The chosen site on the putative gluconeogenesis factor from Clostridia posed a problem of mixed chemistry. Its helices presented aromatic and aliphatic side chains beside charged residues and polar loops, so a binder had to cover a nonpolar surface without stranding polar groups away from water. All structures and outcomes described here were computed, and no affinity measurement supports them.

Target sequence: MHADTFNPVNLKLYRDNPARGPRIVVIGGGTGLSTMLRGLKRYTQHICAVCTVADNGGSSGLLRKDLGILPPGDIRNCILALADTEPVMEKLMNHRFSEGSLNHQNFGNLFIAAMTEVCDGNFYEAVRKFSDVLAVTGKVLPVSLQDLNICAHLSDGRFIIGESAIGHEELPAGVRITDICMDPATATALPEVLEEIRQADLVVLGPGSLYTSIIPNLLFKEVREAIIQSAATTVYVCNIMTQPAETRGYNAQDHLRAILDACGKTSAQGLIDYCIVNNEPLEDSVLGVYKETHAETVFYDRDSIRQMGTKLIEANLVLIKNGKVRHDAAELAVQLMQLAHLAAAGKHQSASASPRLCMPEAW

Starting minibinder: MNWELFYESMKEISKKLDDREMDEIFKDFWNYYDEMGDEYADERRRFESMIRRLEAADREWREENGLFSDDD

Computed backbone of the complex, before any changes:
């Protein structure tokens, strides 16, 4: 799909009536995910954001450690992105204490942690109550309610335990993550996540950190099987820049290979229908800043990506914010909405095929 | 935004926090109230009302349970 197939009338109709928009499941993390969700909610109310629970939450506050709850940060960010709330409340939920006994705590995280205790340890219900307070129209779900860690094997023989440790230090040149696993390996996905994937028009992998935000969700066999069996179109949103702690030296094909390996697949066919990559050049001054930490633009080869069994979408996706490269949420939402619209139309055509229209002798 | 559900949730949460922690939270609520401009007059009034309701409910709860505030 390319830009000349874009139909602005279709997007205006969704903007005018997002209650009738397509069903989109998004699996990702971090600031990129929350920014993209803000773009998508302009077109559809039927968004389900699925968040990893592998964030070990290292130095989180008093109540979180005392309660042993699942890490709320990605869930909070996604809920705020999908919220319909006043500016003061959004600012409060993002507030980080700088003094006193709550120093370094985020108020929104404190709210979720304390609400979990109010709900007798029921994290799912605490998240639902937080969503209700903020009038979220979509859903934000943890991929699992089980406490788990992710672990990484590196090509230099090291074994790293924990999400924050995996994403902490730049990898030496030539060193790669070769495998990601979860502990316990028997952890199961939240059934509601599987149901949302089965009902979706579009499943979006990313944006987000490849090994710490995207792949952990795909380590659940139930999630992979739900994606494969779903009638949904599945799209991977590839990173614009490499992340030195996770993907140093990676091109887009390396990102796709990592996802396929985590899913036990040799081809993207039947798993990832489209791959969205950035085609917008970056200014040398921006590239210079990233080069100091061994980050670079993610290069791609059109034929290599297509040979992996997925269709390529090239778009101008760069936004510079505070000196950082981000996905342009408005343009990314346009690309995703085109795919979701086509997927919903395809499902309607299949459902409307009826044998009763093949009885000409009754005329 | 569900202001009444936020108020009820904060009432339950305040029972889990000590006086010092609640004082820190109320200080931040008032700081945000002060940062709001006149262009947010209706939102500002609702937020002020919520802060004052929470302060009163927290004070009543702590008095009923024999708790002291060192900041009084």
């Amino acid at each position: 799909m390319h830009a000349d197939t874009f139909n602005p009338v279709n997007l205006k109709l969704y903007r005018d009536n997002p209650a009738r928009g397509p069903r989109i499941v998004v699996i990702g993390g971090g600031t990129g995910l929350s920014t993209m969700l803000r773009g998508l909610k302009r077109y559809t109310q039927h968004i389900c954001a699925v968040c990893t629970v592998a964030d070990n939450g290292g130095s989180s506050g008093l109540l979180r450690k005392d309660l042993g709850i699942l890490p709320p940060g990605d869930i909070r960010n996604c809920i705020l992105a999908l919220a319909d709330t006043e500016p003061v409340m959004e600012k409060l939920m993002n507030h980080r204490f700088s003094e006193g006994s709550l120093n370094h705590q985020n108020f929104g995280n404190l709210f979720i942690a304390a609400m979990t205790e109010v709900c007798d340890g029921n994290f799912y219900e605490a998240v639902r109550k937080f969503s209700d307070v903020l009038a979220v129209t979509g859903k934000v779900l943890p991929v699992s309610l089980q406490d788990l860690n992710i672990c990484a094997h590196l090509s230099d023989g090291r074994f790293i335990i924990g999400e924050s440790a995996i994403g902490h230090e730049e990898l030496p040149a030539g060193v790669r993550i070769t495998d990601i696993c979860m502990d316990p390996a028997t952890a199961t996905a939240l059934p509601e996540v599987l149901e949302e994937i089965r009902q979706a028009d579009l499943v979006v992998l990313g944006p987000g950190s490849l090994y710490t935000s995207i792949i952990p969700n795909l380590l659940f066999k139930e999630v992979r099987e739900a994606i494969i069996q779903s009638a949904a179109t599945t799209v991977y949103v590839c990173n614009i820049m490499t992340q030195p702690a996770e993907t140093r030296g990676y091109n887009a094909q390396d990102h796709l290979r990592a996802i396929l390996d985590a899913c036990g697949k040799t081809s993207a066919q039947g798993l990832i229908d489209y791959c969205i990559v950035n085609n917008e050049p970056l200014e040398d001054s921006v590239l210079g800043v990233y080069k100091e930490t061994h980050a670079e633009t993610v290069f791609y080869d059109r034929d290599s990506i297509r040979q992996m069994g997925t269709k390529l979408i090239e778009a101008n996706l760069v936004l510079i914010k505070n000196g950082k490269v981000r996905h342009d949420a408005a343009e990314l939402a346009v690309q995703l909405m085109q795919l979701a619209h086509l997927a919903a139309a395809g499902k309607h055509q299949s459902a409307s095929a009826s044998p009763r229209l093949c009885m000409p002798e009754a005329w | 935004m569900n202001w009444e559900l936020f108020y009820e949730s904060m009432k339950e949460i305040s029972k889990k926090l000590d006086d010092r922690e609640m004082d820190e939270i109320f200080k931040d609520f008032w700081n945000y109230y002060d940062e709001m401009g006149d262009e947010y007059a209706d939102e500002r009034r609702r937020f002020e009302s919520m802060i004052r309701r929470l302060e009163a409910a927290d004070r009543e709860w702590r008095e009923e349970n024999g708790l002291f505030s060192d900041d009084d």

The 72-residue binder met the target with three helices. Each candidate carried binder mutations and was compared with the working design, the best sequence up to that point.

## Candidate 1: D18T and E24G

Binder Asp18, in a loop, had no steady target contact, while Glu24 on helix 2 hydrogen-bonded to target Ser101 and Leu102. Mutating both gave a predicted gain, and this candidate became the working design. Thr18 only grazed target Arg64, and Gly24 gave up the hydrogen bonds. Although binder Tyr32 now reached target Val88, the contacts did not readily explain the improvement.

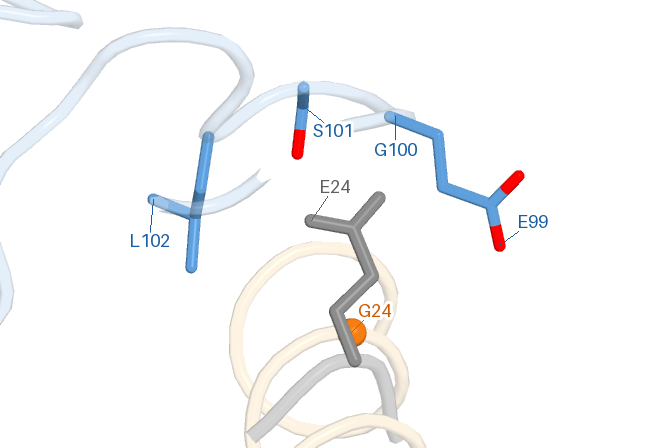
E24G is shown beside target residues Glu99 to Leu102, with the old side chain gray, the new residue orange and the target blue. In every panel, a dashed line is a polar contact in that particular model; the text counts only contacts that most of the models share.

## Candidate 2: M1T and E43Y

Binder Met1 formed a backbone hydrogen bond with target Asp84 and touched Met89, while binder Glu43 lay against target Glu86 and Val88. The pair was predicted to be severely damaging. No reliable binding pose emerged, so removing the like charge near Glu86 apparently could not offset the cost of one or both mutations.

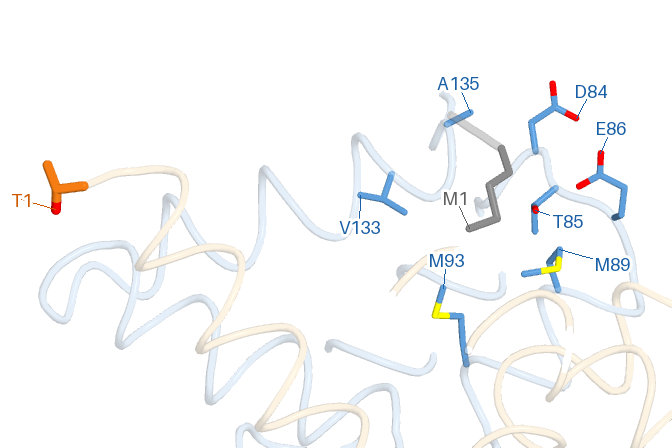
M1T is overlaid on the earlier pose near target Asp84 and Met89.

## Candidate 3: N2H, L17V and F47Y

Binder Asn2 shared a backbone hydrogen bond with target Val133, Leu17 brushed target Arg64 and Leu67, and Phe47 rested on target Leu92. Together the mutations were expected to reduce affinity sharply. The binder could not be placed with confidence. Burying a tyrosine hydroxyl beside leucine may have been costly, but that change was not isolated.

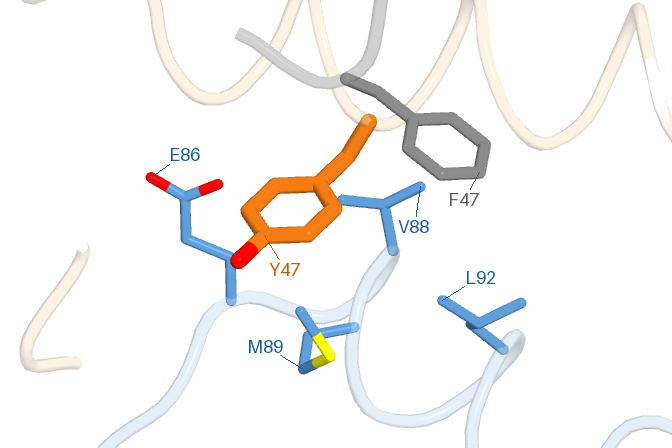
F47Y is shown with target Val88, Met89 and Leu92.

## Candidate 4: K16D and Y40V

Binder Lys16 lay against target Glu117 and Val118 and made a backbone hydrogen bond with target Arg64, while Tyr40 covered target Val88. The result was a large predicted loss. The pose shifted, and neither new residue held a steady contact. Both were probably too short, and aspartate may also have been repelled by Glu117.

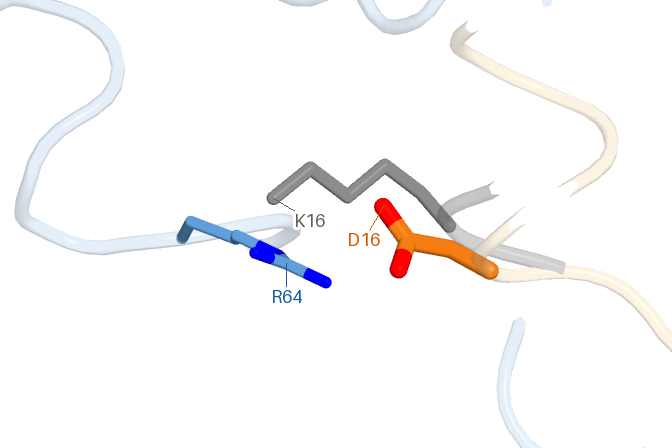
K16D is shown near target Arg64, with the old binder overlaid on the new pose.

## Candidate 5: L5K and F29M

Binder Leu5 touched target Asp132 and Val133, and Phe29 bridged target Leu92 and Phe107. These mutations were predicted to be tolerated, with no clear gain, and were not retained. Lys5 kept both neighbours, plausibly because its methylene groups could stand in for leucine. Met29 kept only Leu92, a loss perhaps offset by new contacts elsewhere.

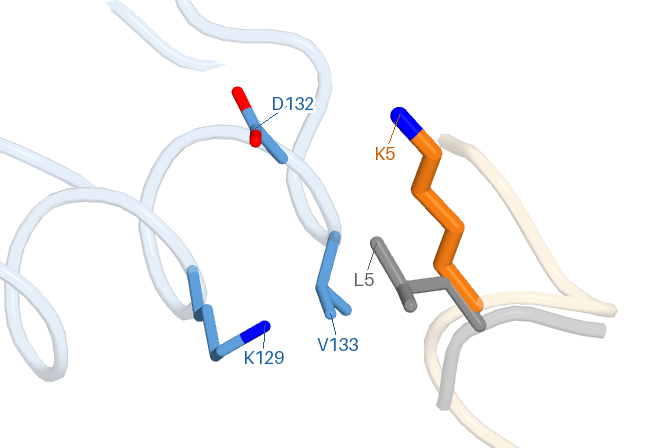
L5K is shown with target Lys129, Asp132 and Val133.

## Candidate 6: K27R and E43R

Binder Lys27 formed a salt bridge with target Glu99, whereas Glu43 sat close to the like-charged target Glu86. With arginine at both positions, the candidate was far inferior by the score. Its placement was uncertain despite the apparent charge complementarity, suggesting that a bulky guanidinium group fitted poorly at one or both sites.

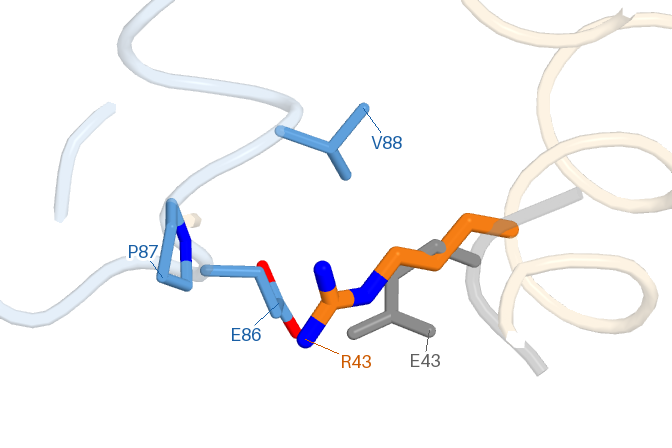
E43R is overlaid on the earlier pose beside target Glu86, Pro87 and Val88.

## Candidate 7: S9M and K16Q

On binder helix 1, Ser9 lay against target Phe111, and Lys16 reached target Glu117 and Val118. A large predicted loss followed their replacement, and no dependable pose was found. Methionine may have crowded Phe111, while glutamine removed a positive charge beside Glu117; either could have been responsible.

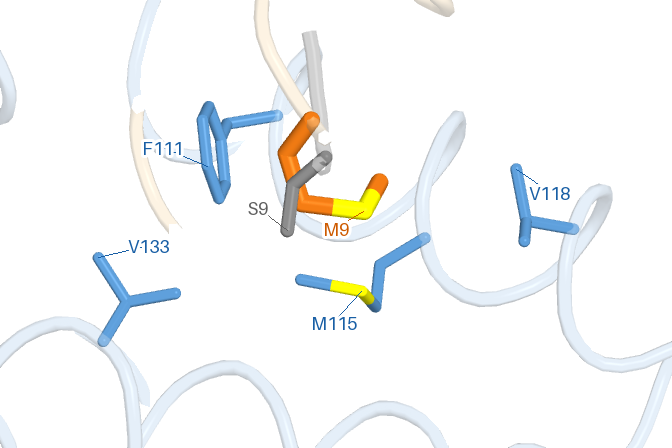
S9M is shown with target Phe111, Met115, Val118 and Val133.

## Candidate 8: W3K and E43D

Binder Trp3 rested on target Met89, and Glu43 on target Glu86 and Val88. The mutations were expected to reduce affinity greatly. Without a trustworthy pose the cause remained open, although lysine lacks the broad face of an indole, and aspartate keeps the negative charge while offering less packing surface.

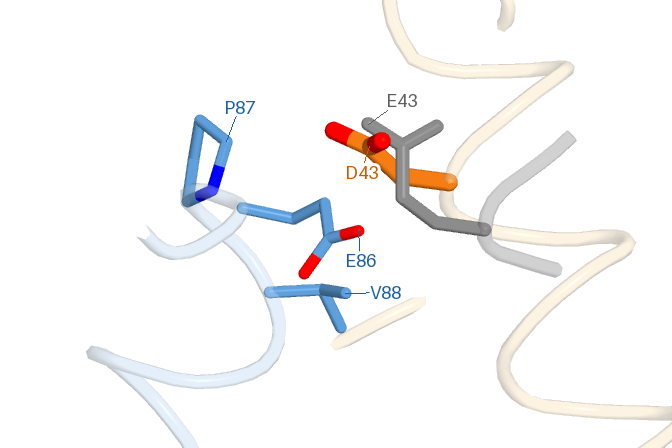
E43D is shown beside target Glu86, Pro87 and Val88.

## Candidate 9: K16A and I25R

Binder Ile25 sat against target Phe97 and Leu102, and Lys16 against target Glu117 and Val118. This combination was predicted to be strongly damaging. In a shifted pose, Arg25 formed a salt bridge with target Asp66 but left Phe97, and Ala16 scarcely reached Val118. Binder Met10 and Ile13 also lost target Phe107 and Phe111, respectively. New ion pairing seemed a poor exchange for nonpolar packing.

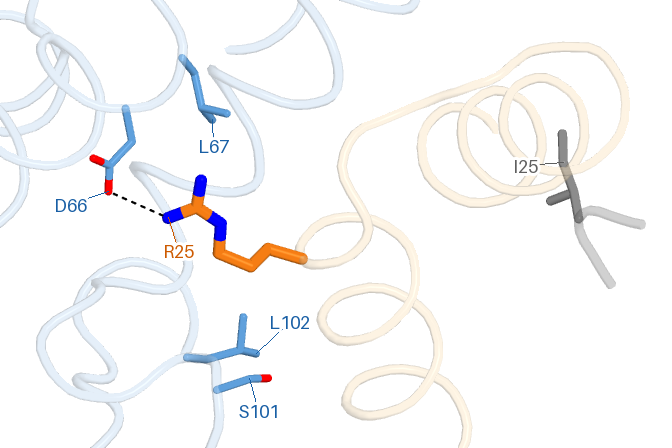
I25R is shown near target Asp66 and Leu102, with the old binder overlaid on the new pose.

## Candidate 10: E21W, Y32W and Y40V

Binder Glu21 formed a salt bridge with target Arg64, Tyr32 hydrogen-bonded to the target backbone at Val88 and Leu92, and Tyr40 touched Val88. By the score, the triple mutant was far inferior. It had no well-defined pose. Losing the carboxylate and the Tyr32 hydroxyl plausibly removed polar anchors, though the three effects could not be separated.

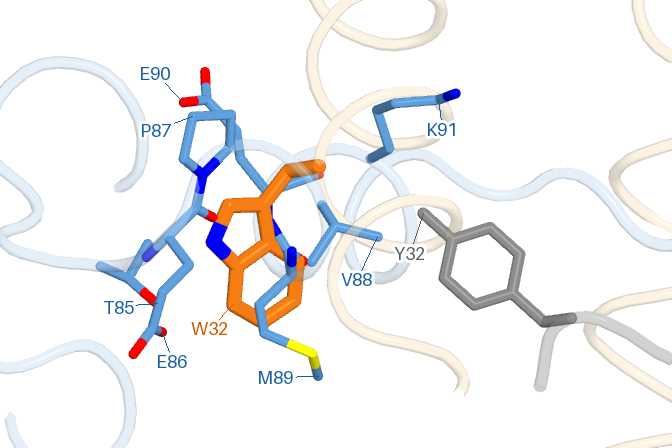
Y32W is overlaid on the earlier pose near target Val88 and Lys91.

## Candidate 11: N2S, E21K and A41E

Binder Asn2 contacted target Val133, Glu21 paired with target Arg64, and Ala41 had no steady partner. The predicted loss was large, and the complex could not be modelled confidently. Charge reversal at position 21 was a likely contributor, since lysine would face a positive arginine.

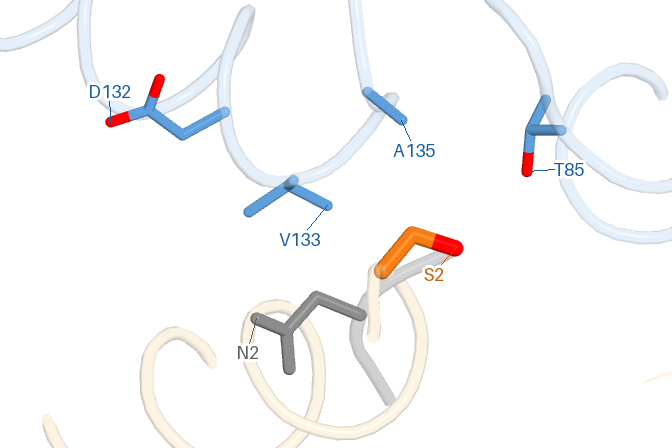
N2S is shown with target Thr85, Asp132, Val133 and Ala135.

## Candidate 12: D19K, G24E and I25M

On binder helix 2, Asp19 and Gly24 lacked steady contacts, while Ile25 touched target Phe97 and Leu102. The mutations were expected to enhance affinity, and all three passed into the working design. Met25 kept Phe97 and exchanged Leu102 for target Phe107 and Leu110. The restored Glu24 again hydrogen-bonded to target Ser101 and Leu102, and Lys19 made no steady contact. A flexible, unbranched methionine probably reached further into the nonpolar patch while glutamate secured the adjacent loop, but no single mutation could be credited.

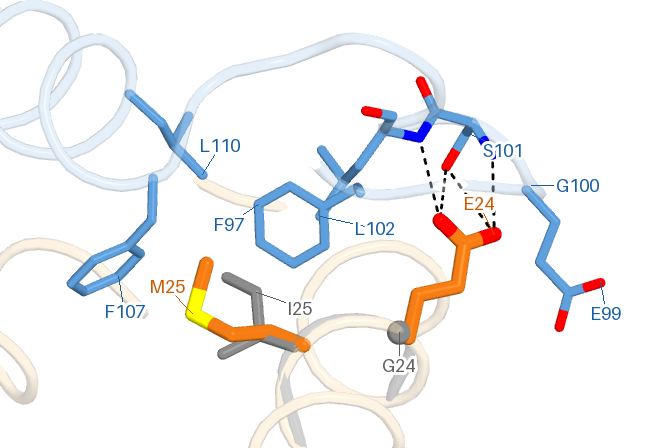
I25M and G24E are shown with target Phe97, Ser101, Leu102, Phe107 and Leu110.

## Candidate 13: L5K, D28T and A41E

Binder Asp28 hydrogen-bonded to target His95 and touched Phe97, Leu5 met target Asp132 and Val133, and Ala41 had no steady contact. Predicted affinity was essentially unchanged, so the working design stood. Thr28 lay against both of its neighbours without the hydrogen bond, Lys5 kept the leucine's contacts, and Glu41 remained free. The bond to His95 therefore appeared dispensable in this setting.

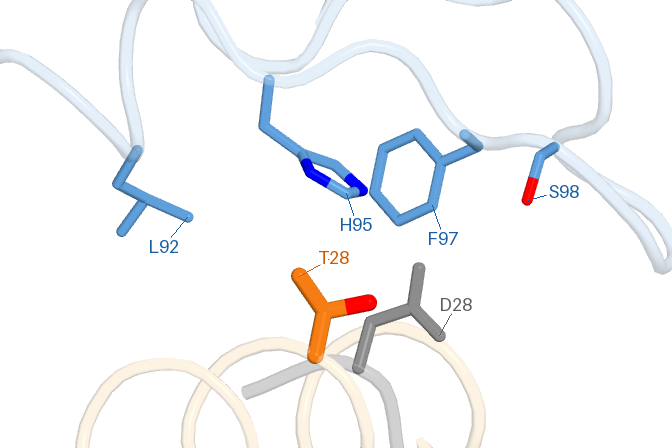
D28T is shown beside target His95 and Phe97.

## Candidate 14: S9D and E21Q

Binder Ser9 faced target Phe111, and Glu21 contacted target Arg64 and Leu102. Replacing them was predicted to be highly damaging. Asp9 lay against target Phe111 and Met115, while Gln21 kept Leu102 but lost the salt bridge. The candidate had thus placed a charge among nonpolar groups, where shedding water is costly, and removed one that had a partner; both probably mattered.

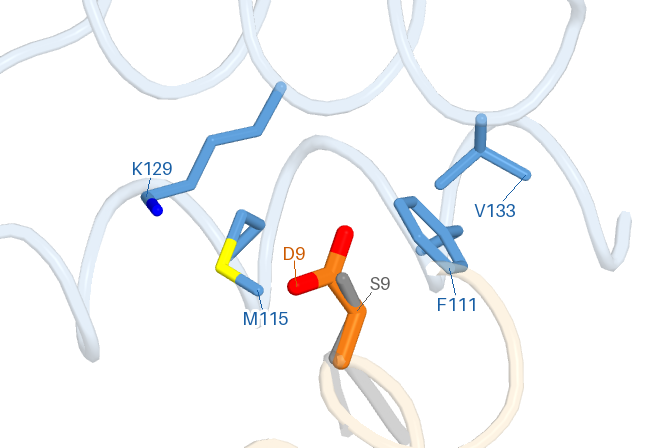
S9D is shown with target Phe111 and Met115.

## Candidate 15: W3F, E21D and F29W

Binder Trp3 touched target Met89, Glu21 paired with target Arg64, and Phe29 spanned target Leu92 and Phe107. The three substitutions produced a large predicted loss. Phe3 made only glancing contacts, Trp29 lost Phe107, and Asp21 traded Arg64 for a hydrogen bond to target Ser101, to which binder Glu24 no longer bonded. Side-chain length and shape seemed to matter even within a chemical class.

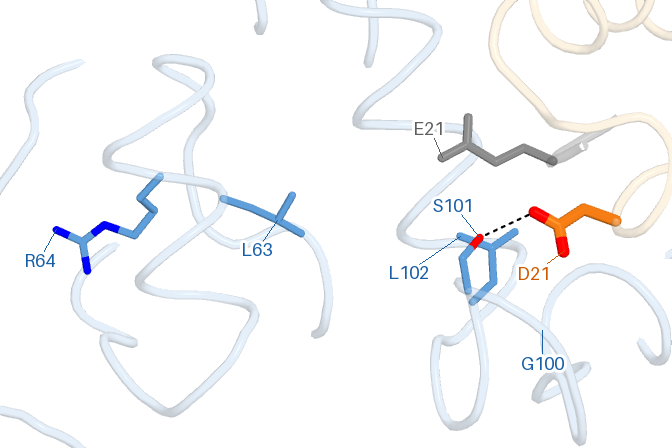
E21D is shown with target Arg64, Ser101 and Leu102.

## Candidate 16: E21M, M25G and D28H

Binder Glu21 paired with target Arg64, Met25 contacted target Phe97, Phe107 and Leu110, and Asp28 bonded to target His95. Affinity was expected to fall steeply. Neither Met21 nor Gly25 held a steady contact, and His28 kept only Phe97. Helix 2 had probably lost too much of its hold, and glycine may also have destabilized the helix itself.

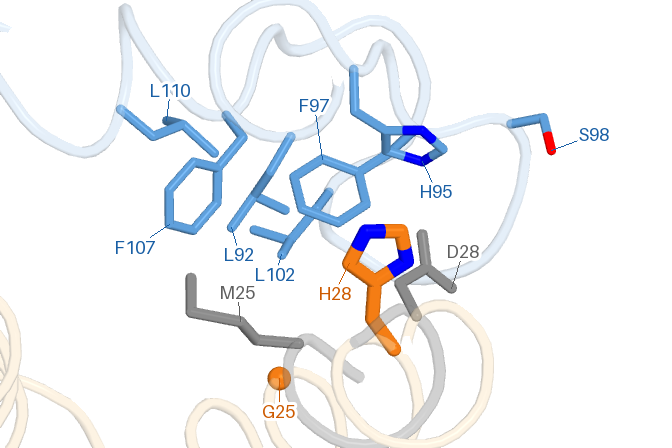
D28H and M25G are shown with target His95, Phe97, Phe107 and Leu110.

## The final design and its interface

Candidate 12 was the best overall and far superior to the start by the score. It differed from the start by D18T, D19K and I25M, position 24 having returned to glutamate.

Final sequence: MNWELFYESMKEISKKLTKREMDEMFKDFWNYYDEMGDEYADERRRFESMIRRLEAADREWREENGLFSDDD

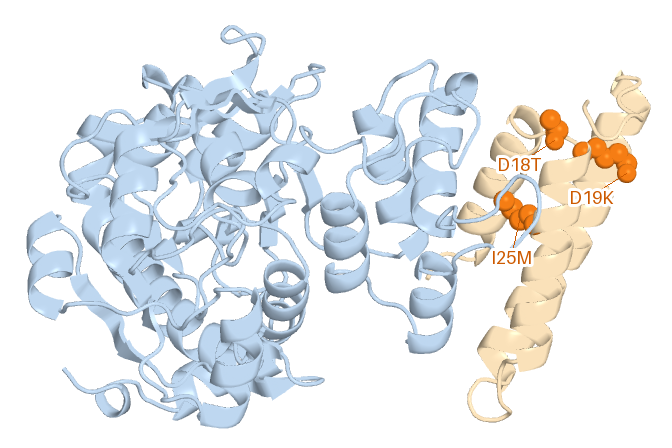
The final complex is shown with the target pale blue, the binder pale orange and the side chains that differ from the start as orange spheres.

The predictions favored a nonpolar core, with binder Phe6, Met10 and Ile13 around target Phe111, a small uncharged residue at position 9, and Met25 and Phe29 meeting target Phe107. Aromatic binder residues at 3, 32, 40 and 47 covered target Val88, Met89 and Leu92. At the rim, the preferred binder placed Glu21 opposite target Arg64, Lys16 beside target Glu117 and Lys27 opposite target Glu99. Its Glu24 bonded to the target's Ser101 loop, although an improved candidate had also lacked it. Binder positions 5, 28, 29 and 41 accepted lysine, threonine, methionine and glutamate, respectively.

Because mutations always came in groups, rules for single positions remained inferences. Within that limit, the predictions argued against bulk or charge at binder position 9, arginine or glycine at 25, and replacement of Lys16, Glu21 or Glu43, even though the last sat beside a like charge.